Designing a minibinder for a PaaI family thioesterase

A leucine sits near the very end of our target's chain, in a tail it shares with valines, an alanine and a proline. The target is a PaaI family thioesterase from Pseudomonadota, and the sequence may represent just one domain.

Here is the target: MAFSGLDLANAIKARKNPLPLPPWVEHMRVHEENLVHTVEPGRIGSTWMPGKQFSLPDGYVQGGLLTALADGGQWLTIATTLDALEAWVTLDLHIRFVRPIKAGEQVEIESRVLNRSKTSAILETTFTRADGKLAAKVTGGWSKSETRNVVALQPE

And here is the starting binder, a helical protein of 92 residues: MDPFQAKFLAYVREQAKKSVAKMSIKTLERHLVRILELHGINLEAHVDAHENNGMPRAEAEDQAQKAVNQFQTQYDVARDELERLRRTGGRQ

Here is the predicted structure of the unmutated complex.
């Protein structure tokens, strides 16, 4: 019986993620502040309330940190299209910053699969402010890994 | 018991079996050591690490238990395969 990427995404939405948190996610409290509310094949939506740990001293979220959230969100979004968890790796992430985000301001994050083959995928993520205006857009290119495994340690 | 966790652990077991399927006895011996070195299966050590990162105790216990369950499952699969190979004189 396979464990699908939808199973994983739905577990995360239910706050029951079975995977260990990456250390950076734990340190930055991403799992506490970025809450998944929409899970569909090829589409993930979440509401993010960025804490001060994401901000520069003037209270604005540091733009590069959005790329890290998009990376994780796109990975999960690809997974929702898979019958079993497969290892997929980021080839590129291109971010366009449109408007600033303040720490403490709600952000809607949406990731979508634009195109997927058996071994490659193109995704898009938008960061939308509480006022409905676009803050950033990330396009990502992804490739299936044939040697890595999501859950089981592989031989060296 | 959480149905997501139960289904997930069954998947971990399946993937772990695939991972060890071609390993020799020597590779399996190193693999068992490597699982313990990289992940550890000591629950209290995992709880302490999460708390040191600032995670509230109840959440730290939950996270630690999930991690240990996954890593213990992998260890058990590797140990069982090693024992099987030793009994049958299998891959050296």
């Amino acid at each position: 019986m396979a464990f699908s990427g939808l199973d994983l995404a739905n577990a995360i939405k239910a706050r029951k993620n079975p995977l260990p948190l990456p250390p950076w996610v734990e340190h930055m409290r991403v799992h506490e502040e970025n809450l998944v509310h929409t899970v569909e094949p090829g589409r993930i939506g979440s509401t993010w309330m960025p804490g001060k740990q994401f901000s520069l001293p003037d209270g604005y979220v540091q733009g590069g940190l959005l790329t890290a959230l998009a990376d994780g969100g796109q990975w999960l979004t690809i997974a929702t299209t898979l019958d079993a968890l497969e290892a997929w790796v980021t080839l590129d992430l291109h971010i366009r910053f449109v408007r600033p985000i303040k720490a403490g301001e709600q952000v809607e994050i949406e990731s979508r699969v634009l195109n997927r083959s058996k071994t490659s995928a193109i995704l898009e993520t938008t960061f939308t402010r509480a006022d409905g205006k676009l803050a950033a857009k990330v396009t990502g290119g992804w490739s299936k890994s044939e040697t890595r495994n999501v859950v089981a340690l592989q031989p060296e | 018991m959480d149905p997501f966790q139960a289904k997930f652990l069954a998947y971990v077991r399946e993937q772990a079996k695939k991972s060890v399927a071609k390993m020799s006895i020597k590779t399996l011996e190193r693999h068992l050591v490597r699982i313990l070195e990289l992940h550890g299966i000591n629950l209290e050590a995992h709880v302490d690490a999460h708390e040191n990162n600032g995670m509230p105790r109840a959440e730290a216990e939950d996270q630690a238990q999930k991690a240990v369950n996954q890593f213990q499952t992998q260890y058990d699969v590797a140990r069982d395969e090693l024992e099987r190979l030793r009994r049958t004189g299998g891959r050296q």

Every structure and binding outcome here is a prediction, with nothing measured. At the start, binder helices 1, 2 and 4 meet the target's tail around Val151 and Leu153. Helices 1 and 4 also touch its loop from Pro18 to Leu21, while helix 3 reaches its Glu26. Mutations always refer to the binder, and each design is built on, and compared with, the best design so far.

We begin on helix 4 with Q63Y/Q70F, which is expected to help. Tyr63 keeps the glutamine's contact with the target's Leu21 and adds its His31. Phe70 trades a hydrogen bond to the target's Val151 backbone for packing against Leu19, Pro20 and Val151. Aromatic rings plausibly suit this largely nonpolar surface, though we cannot divide the credit. Both mutations stay.

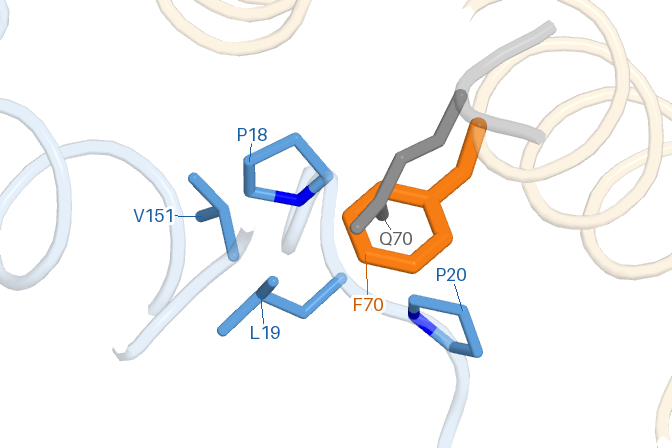
Q70F beside target Leu19, Pro20 and Val151, with the old side chain gray, the new one orange and the target blue. These views use one predicted model apiece and draw its polar contacts as dashes; only those that persist from model to model count as bonds in the text.

Y11F, on helix 1, also ranks better. Removing the hydroxyl costs a hydrogen bond to the target's Leu85 backbone, but the ring remains against Phe3, Leu85 and Val151, and exchanges Ala2 for Val150. These greasy neighbors may favor a wholly nonpolar ring. We keep Phe11.

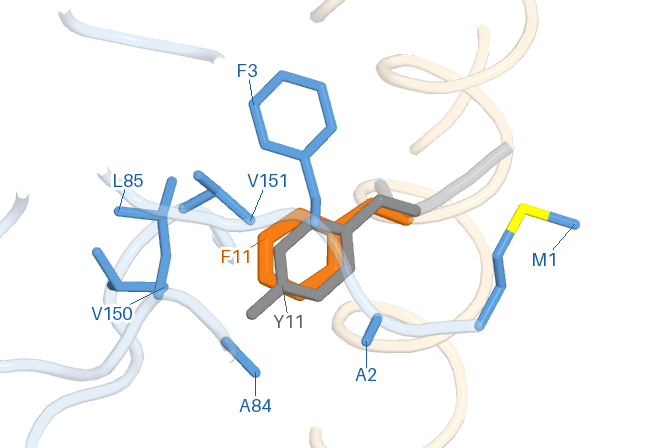
Y11F near target Phe3, Leu85, Val150 and Val151.

The reverse substitution earlier in that helix, F4Y, is expected to hurt. Phe4 lies against the target's Phe3, Asp7, Ala11 and Pro18. Tyrosine retains only Ala11 of these and shifts toward Asn10 and Lys16, perhaps giving up useful nonpolar packing. Phe4 stays for now.

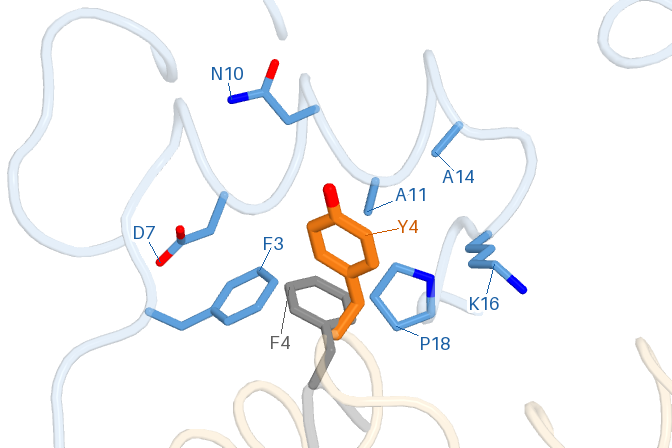
F4Y among target Phe3, Asn10, Ala11, Lys16 and Pro18.

F4Y/N42Q is much less likely to bind, by the model. The binder's Asn42, in the loop between helices 2 and 3, has no stable partner on the target. The mutant cannot be placed with confidence, so we have no new contacts to interpret.

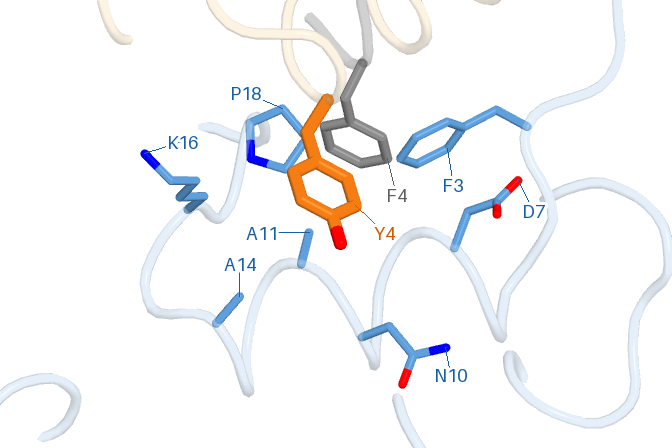
F4Y with target Phe3, Ala11, Lys16 and Pro18.

N42Q alone ranks far worse too, again without a reliable placement. This small lengthening is therefore damaging by itself. Asparagine often stabilizes turns, so it may be shaping the binder's loop.

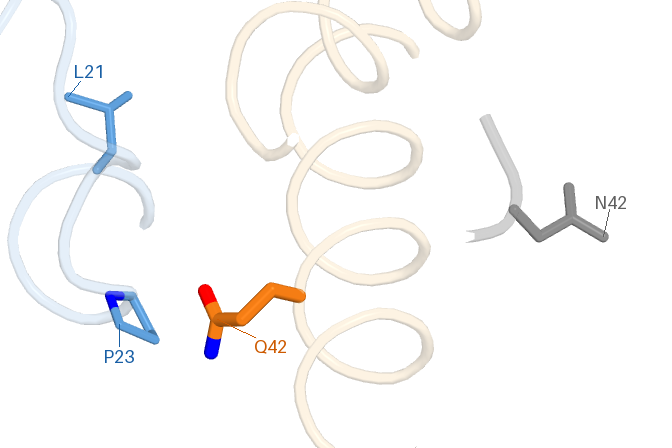
N42Q near target Leu21 and Pro23, with the variant laid onto the earlier pose.

With N42Q/A45H, we expect a large reduction in affinity. Gln42 now touches the target's Pro20 and hydrogen-bonds to the Leu21 backbone. His45, on helix 3, reaches the target's Pro23, where alanine made no lasting contact. These gains don't explain the result, which again suggests a structural role for Asn42. None of these loop designs is kept.

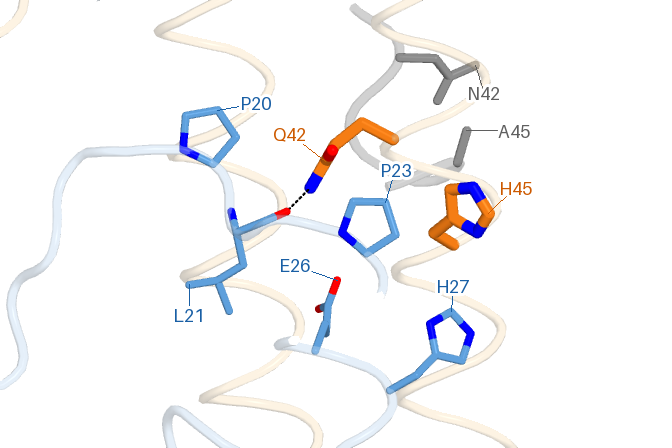
N42Q/A45H near target Pro20, Leu21 and Pro23, with the old binder laid onto the new pose.

Back on helix 4, A67G/F70W ranks far worse. Both original residues rest on the target's Pro20, and the mutant yields no trustworthy complex. Glycine may loosen the helix, or tryptophan may be too bulky; this pair cannot tell us which.

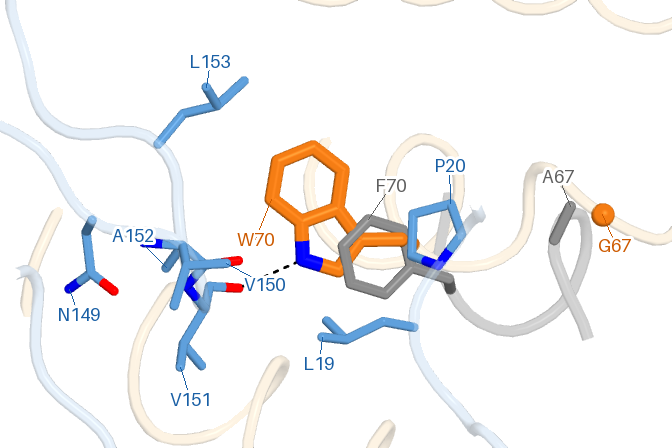
A67G/F70W around target Leu19, Pro20 and Val151.

The model makes F8L/H50K less likely to bind. On helix 1, Leu8 touches the same target residues as the ring it replaces: Phe3, Pro18 and Leu19. On helix 3, Lys50 turns a hydrogen bond with the target's Glu26 into a salt bridge. That sounds attractive, but exposed salt bridges often contribute little, and the contacts leave the decline unexplained.

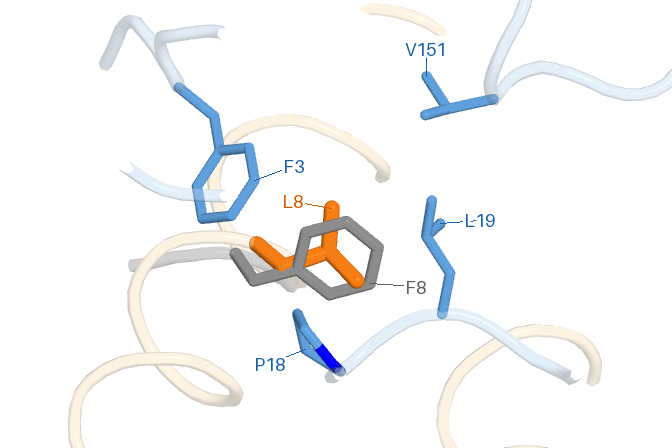
F8L against target Phe3, Pro18 and Leu19.

E14I/F71M is expected to hurt badly. Ile14, on helix 1, still touches the target's Met1 but cannot make the glutamate's hydrogen bond to its backbone. Met71, on helix 4, loses the ring's hold on the target's Pro20 and Leu153. Either loss could matter, so we retain both original residues.

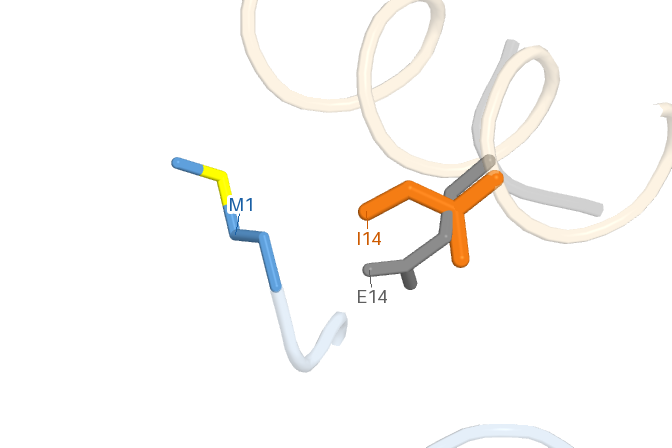
E14I next to target Met1.

On helix 2, H39R sharply reduces predicted affinity. Histidine leans against the target's Leu153, whereas arginine finds no consistent partner. Farther away, the binder's Phe4 loses much of its original packing. A compact ring may fit here better than a long, charged chain.

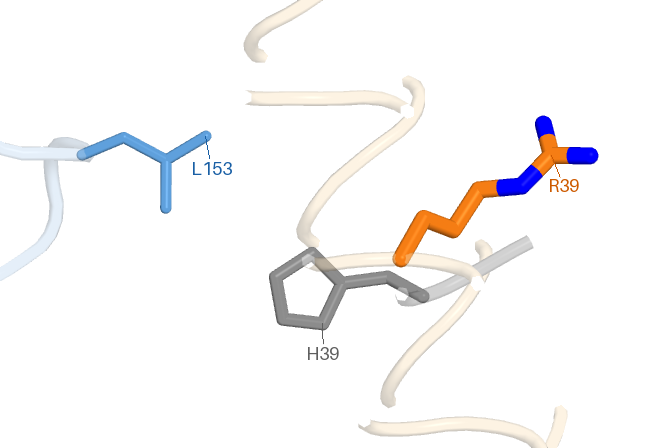
H39R beside target Leu153.

H39W/Y63W also ranks far worse. Trp39 likewise loses the target's Leu153, while Trp63 only grazes Leu21 and gives up the target's His31. Larger rings bring less contact at both positions, which suggests that shape matters more than bulk.

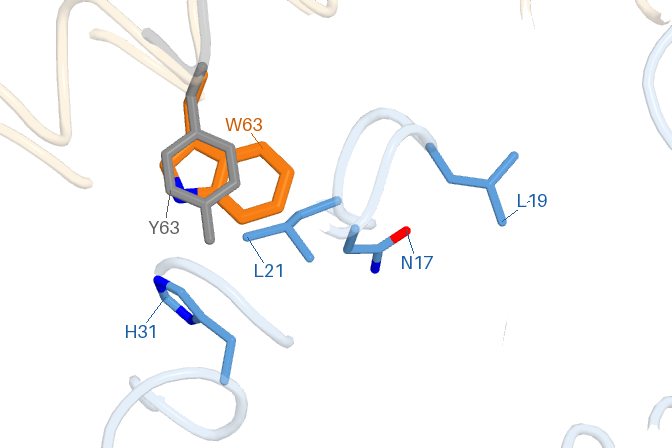
Y63W near target Leu21 and His31.

F4Y/S19I is expected to enhance affinity. Tyr4 again settles against the target's Asn10, Ala11 and Lys16. Farther along helix 1, Ser19 only brushes the target's tail, but isoleucine packs against Asn149 and Ala152. Since F4Y alone ranks worse on this same background, the gain points to Ile19, probably through its larger nonpolar surface. Both mutations go forward.

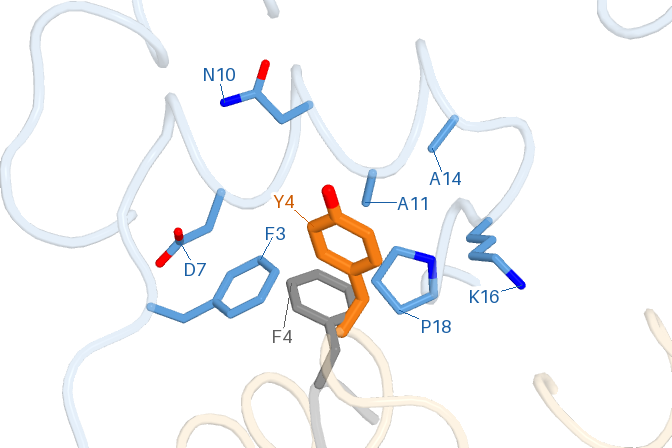
F4Y beside target Asn10, Ala11 and Lys16.

H31N, on helix 2, ranks better. Asparagine preserves the histidine's contact with the target's Leu153 and adds a hydrogen bond to the Gln154 backbone. A short amide seems well suited to this stretch of main chain, even though helix 1 loses some contact with the target's Val151. This becomes the best design so far.

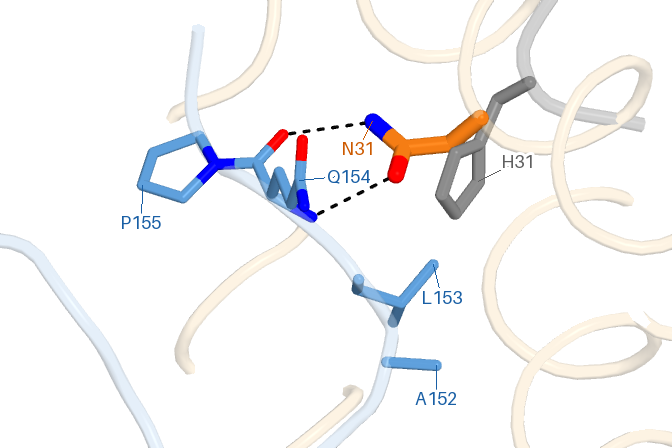
H31N alongside target Leu153 and Gln154.

A67V makes binding far less likely, by the model. Valine still touches the target's Pro20, but the binder's Phe71 loses that proline, and its Met55 no longer packs against the target's Glu26. A branched side chain may wedge the surfaces apart, and it is also less comfortable in a helix. We keep alanine.

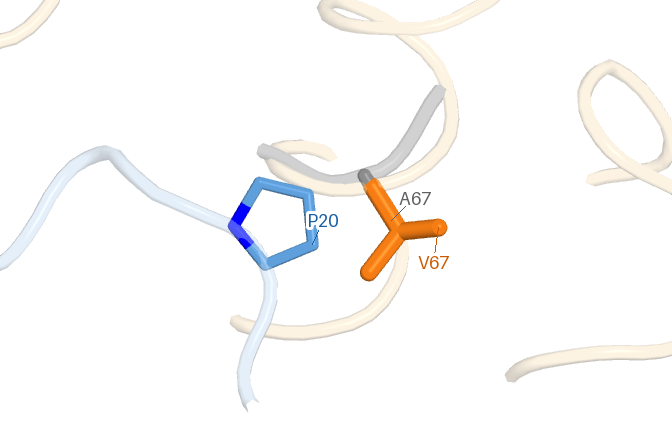
A67V against target Pro20.

For I35R/Q74M, predicted affinity falls steeply. On helix 2, Arg35 exchanges a faint contact with the target's Leu153 for packing on Gln154. On helix 4, Met74 retains only the target's Val151, losing the glutamine's hydrogen bonds to the Ala152 and Leu153 backbone. The binder's Asn31 lets go of the tail too. Lost backbone bonding is a plausible cause, though the arginine may contribute.

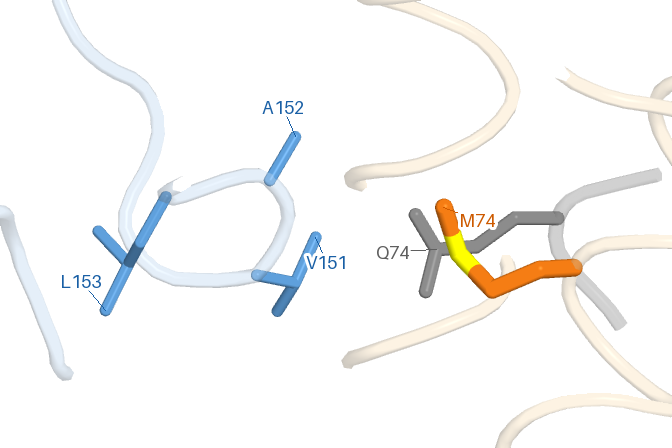
Q74M beside target Val151, Ala152 and Leu153.

F8I/K66L ranks far worse. Ile8 keeps the same target partners as phenylalanine. Leu66, on helix 4, gains packing on the target's Pro18 but sacrifices the lysine's hydrogen bond to the Asn17 backbone. The binder's Tyr63 and Phe71 also lose contacts, so the fit may be shifting, with either mutation responsible.

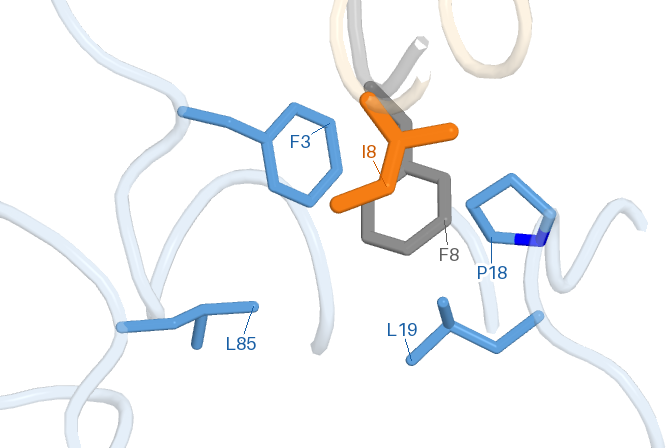
F8I among target Phe3, Pro18 and Leu19.

F8L/M23A ranks about the same. Leu8 again covers the target's Phe3, Pro18 and Leu19. Met23, in the loop after helix 1, only skims the target's tail; alanine drops that contact, while the binder's Ile19 picks up Leu153 and Pro155. Leucine seems tolerable at position 8 in this setting, but we keep neither mutation.

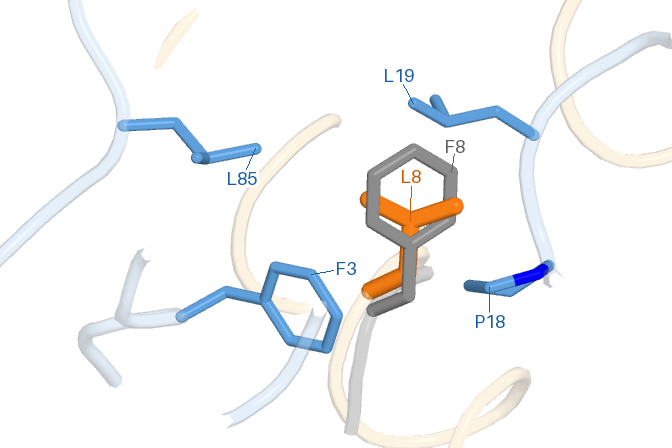
F8L near target Phe3, Pro18, Leu19 and Leu85.

The overall best is therefore the design that introduces H31N. It carries F4Y/Y11F/S19I/H31N/Q63Y/Q70F, ranks far better than the start, and has a confidently predicted interface.

Here is its sequence: MDPYQAKFLAFVREQAKKIVAKMSIKTLERNLVRILELHGINLEAHVDAHENNGMPRAEAEDYAQKAVNFFQTQYDVARDELERLRRTGGRQ

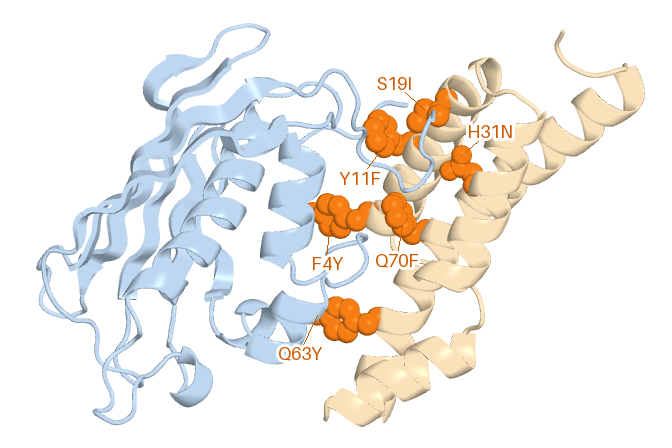
The final complex, with the target pale blue, the binder pale orange and side chains that differ from the start as orange spheres.

So what does this target want? The predictions favor nonpolar side chains of the right size over its loop and tail. On the binder, that means Phe8, or possibly leucine, against the target's Phe3, Pro18 and Leu19, Phe11 against its Phe3, Leu85 and Val150, and Ile19 beside the tail. Around the target's Pro20, they favor a small Ala67 with Phe70 and Phe71, and Tyr63 on the neighboring Leu21. Tyr4 is carried along without evidence that it helps by itself.

The favored designs also offer polar groups to the target's backbone: Asn31 to Gln154, Gln74 to Ala152 and Leu153, and Lys66 to Asn17. The binder's His50 and Asn53 hydrogen-bond to the target's Glu26. Support for several of these choices comes only from paired mutations or modelled contacts.

The clearest things to avoid, by the model, are valine at binder position 67, arginine at 39 and glutamine at 42, even though Asn42 makes no lasting contact with the target. Designs that introduce tryptophan, or replace Lys66 or Gln74 with nonpolar residues, also rank poorly, though always alongside another mutation.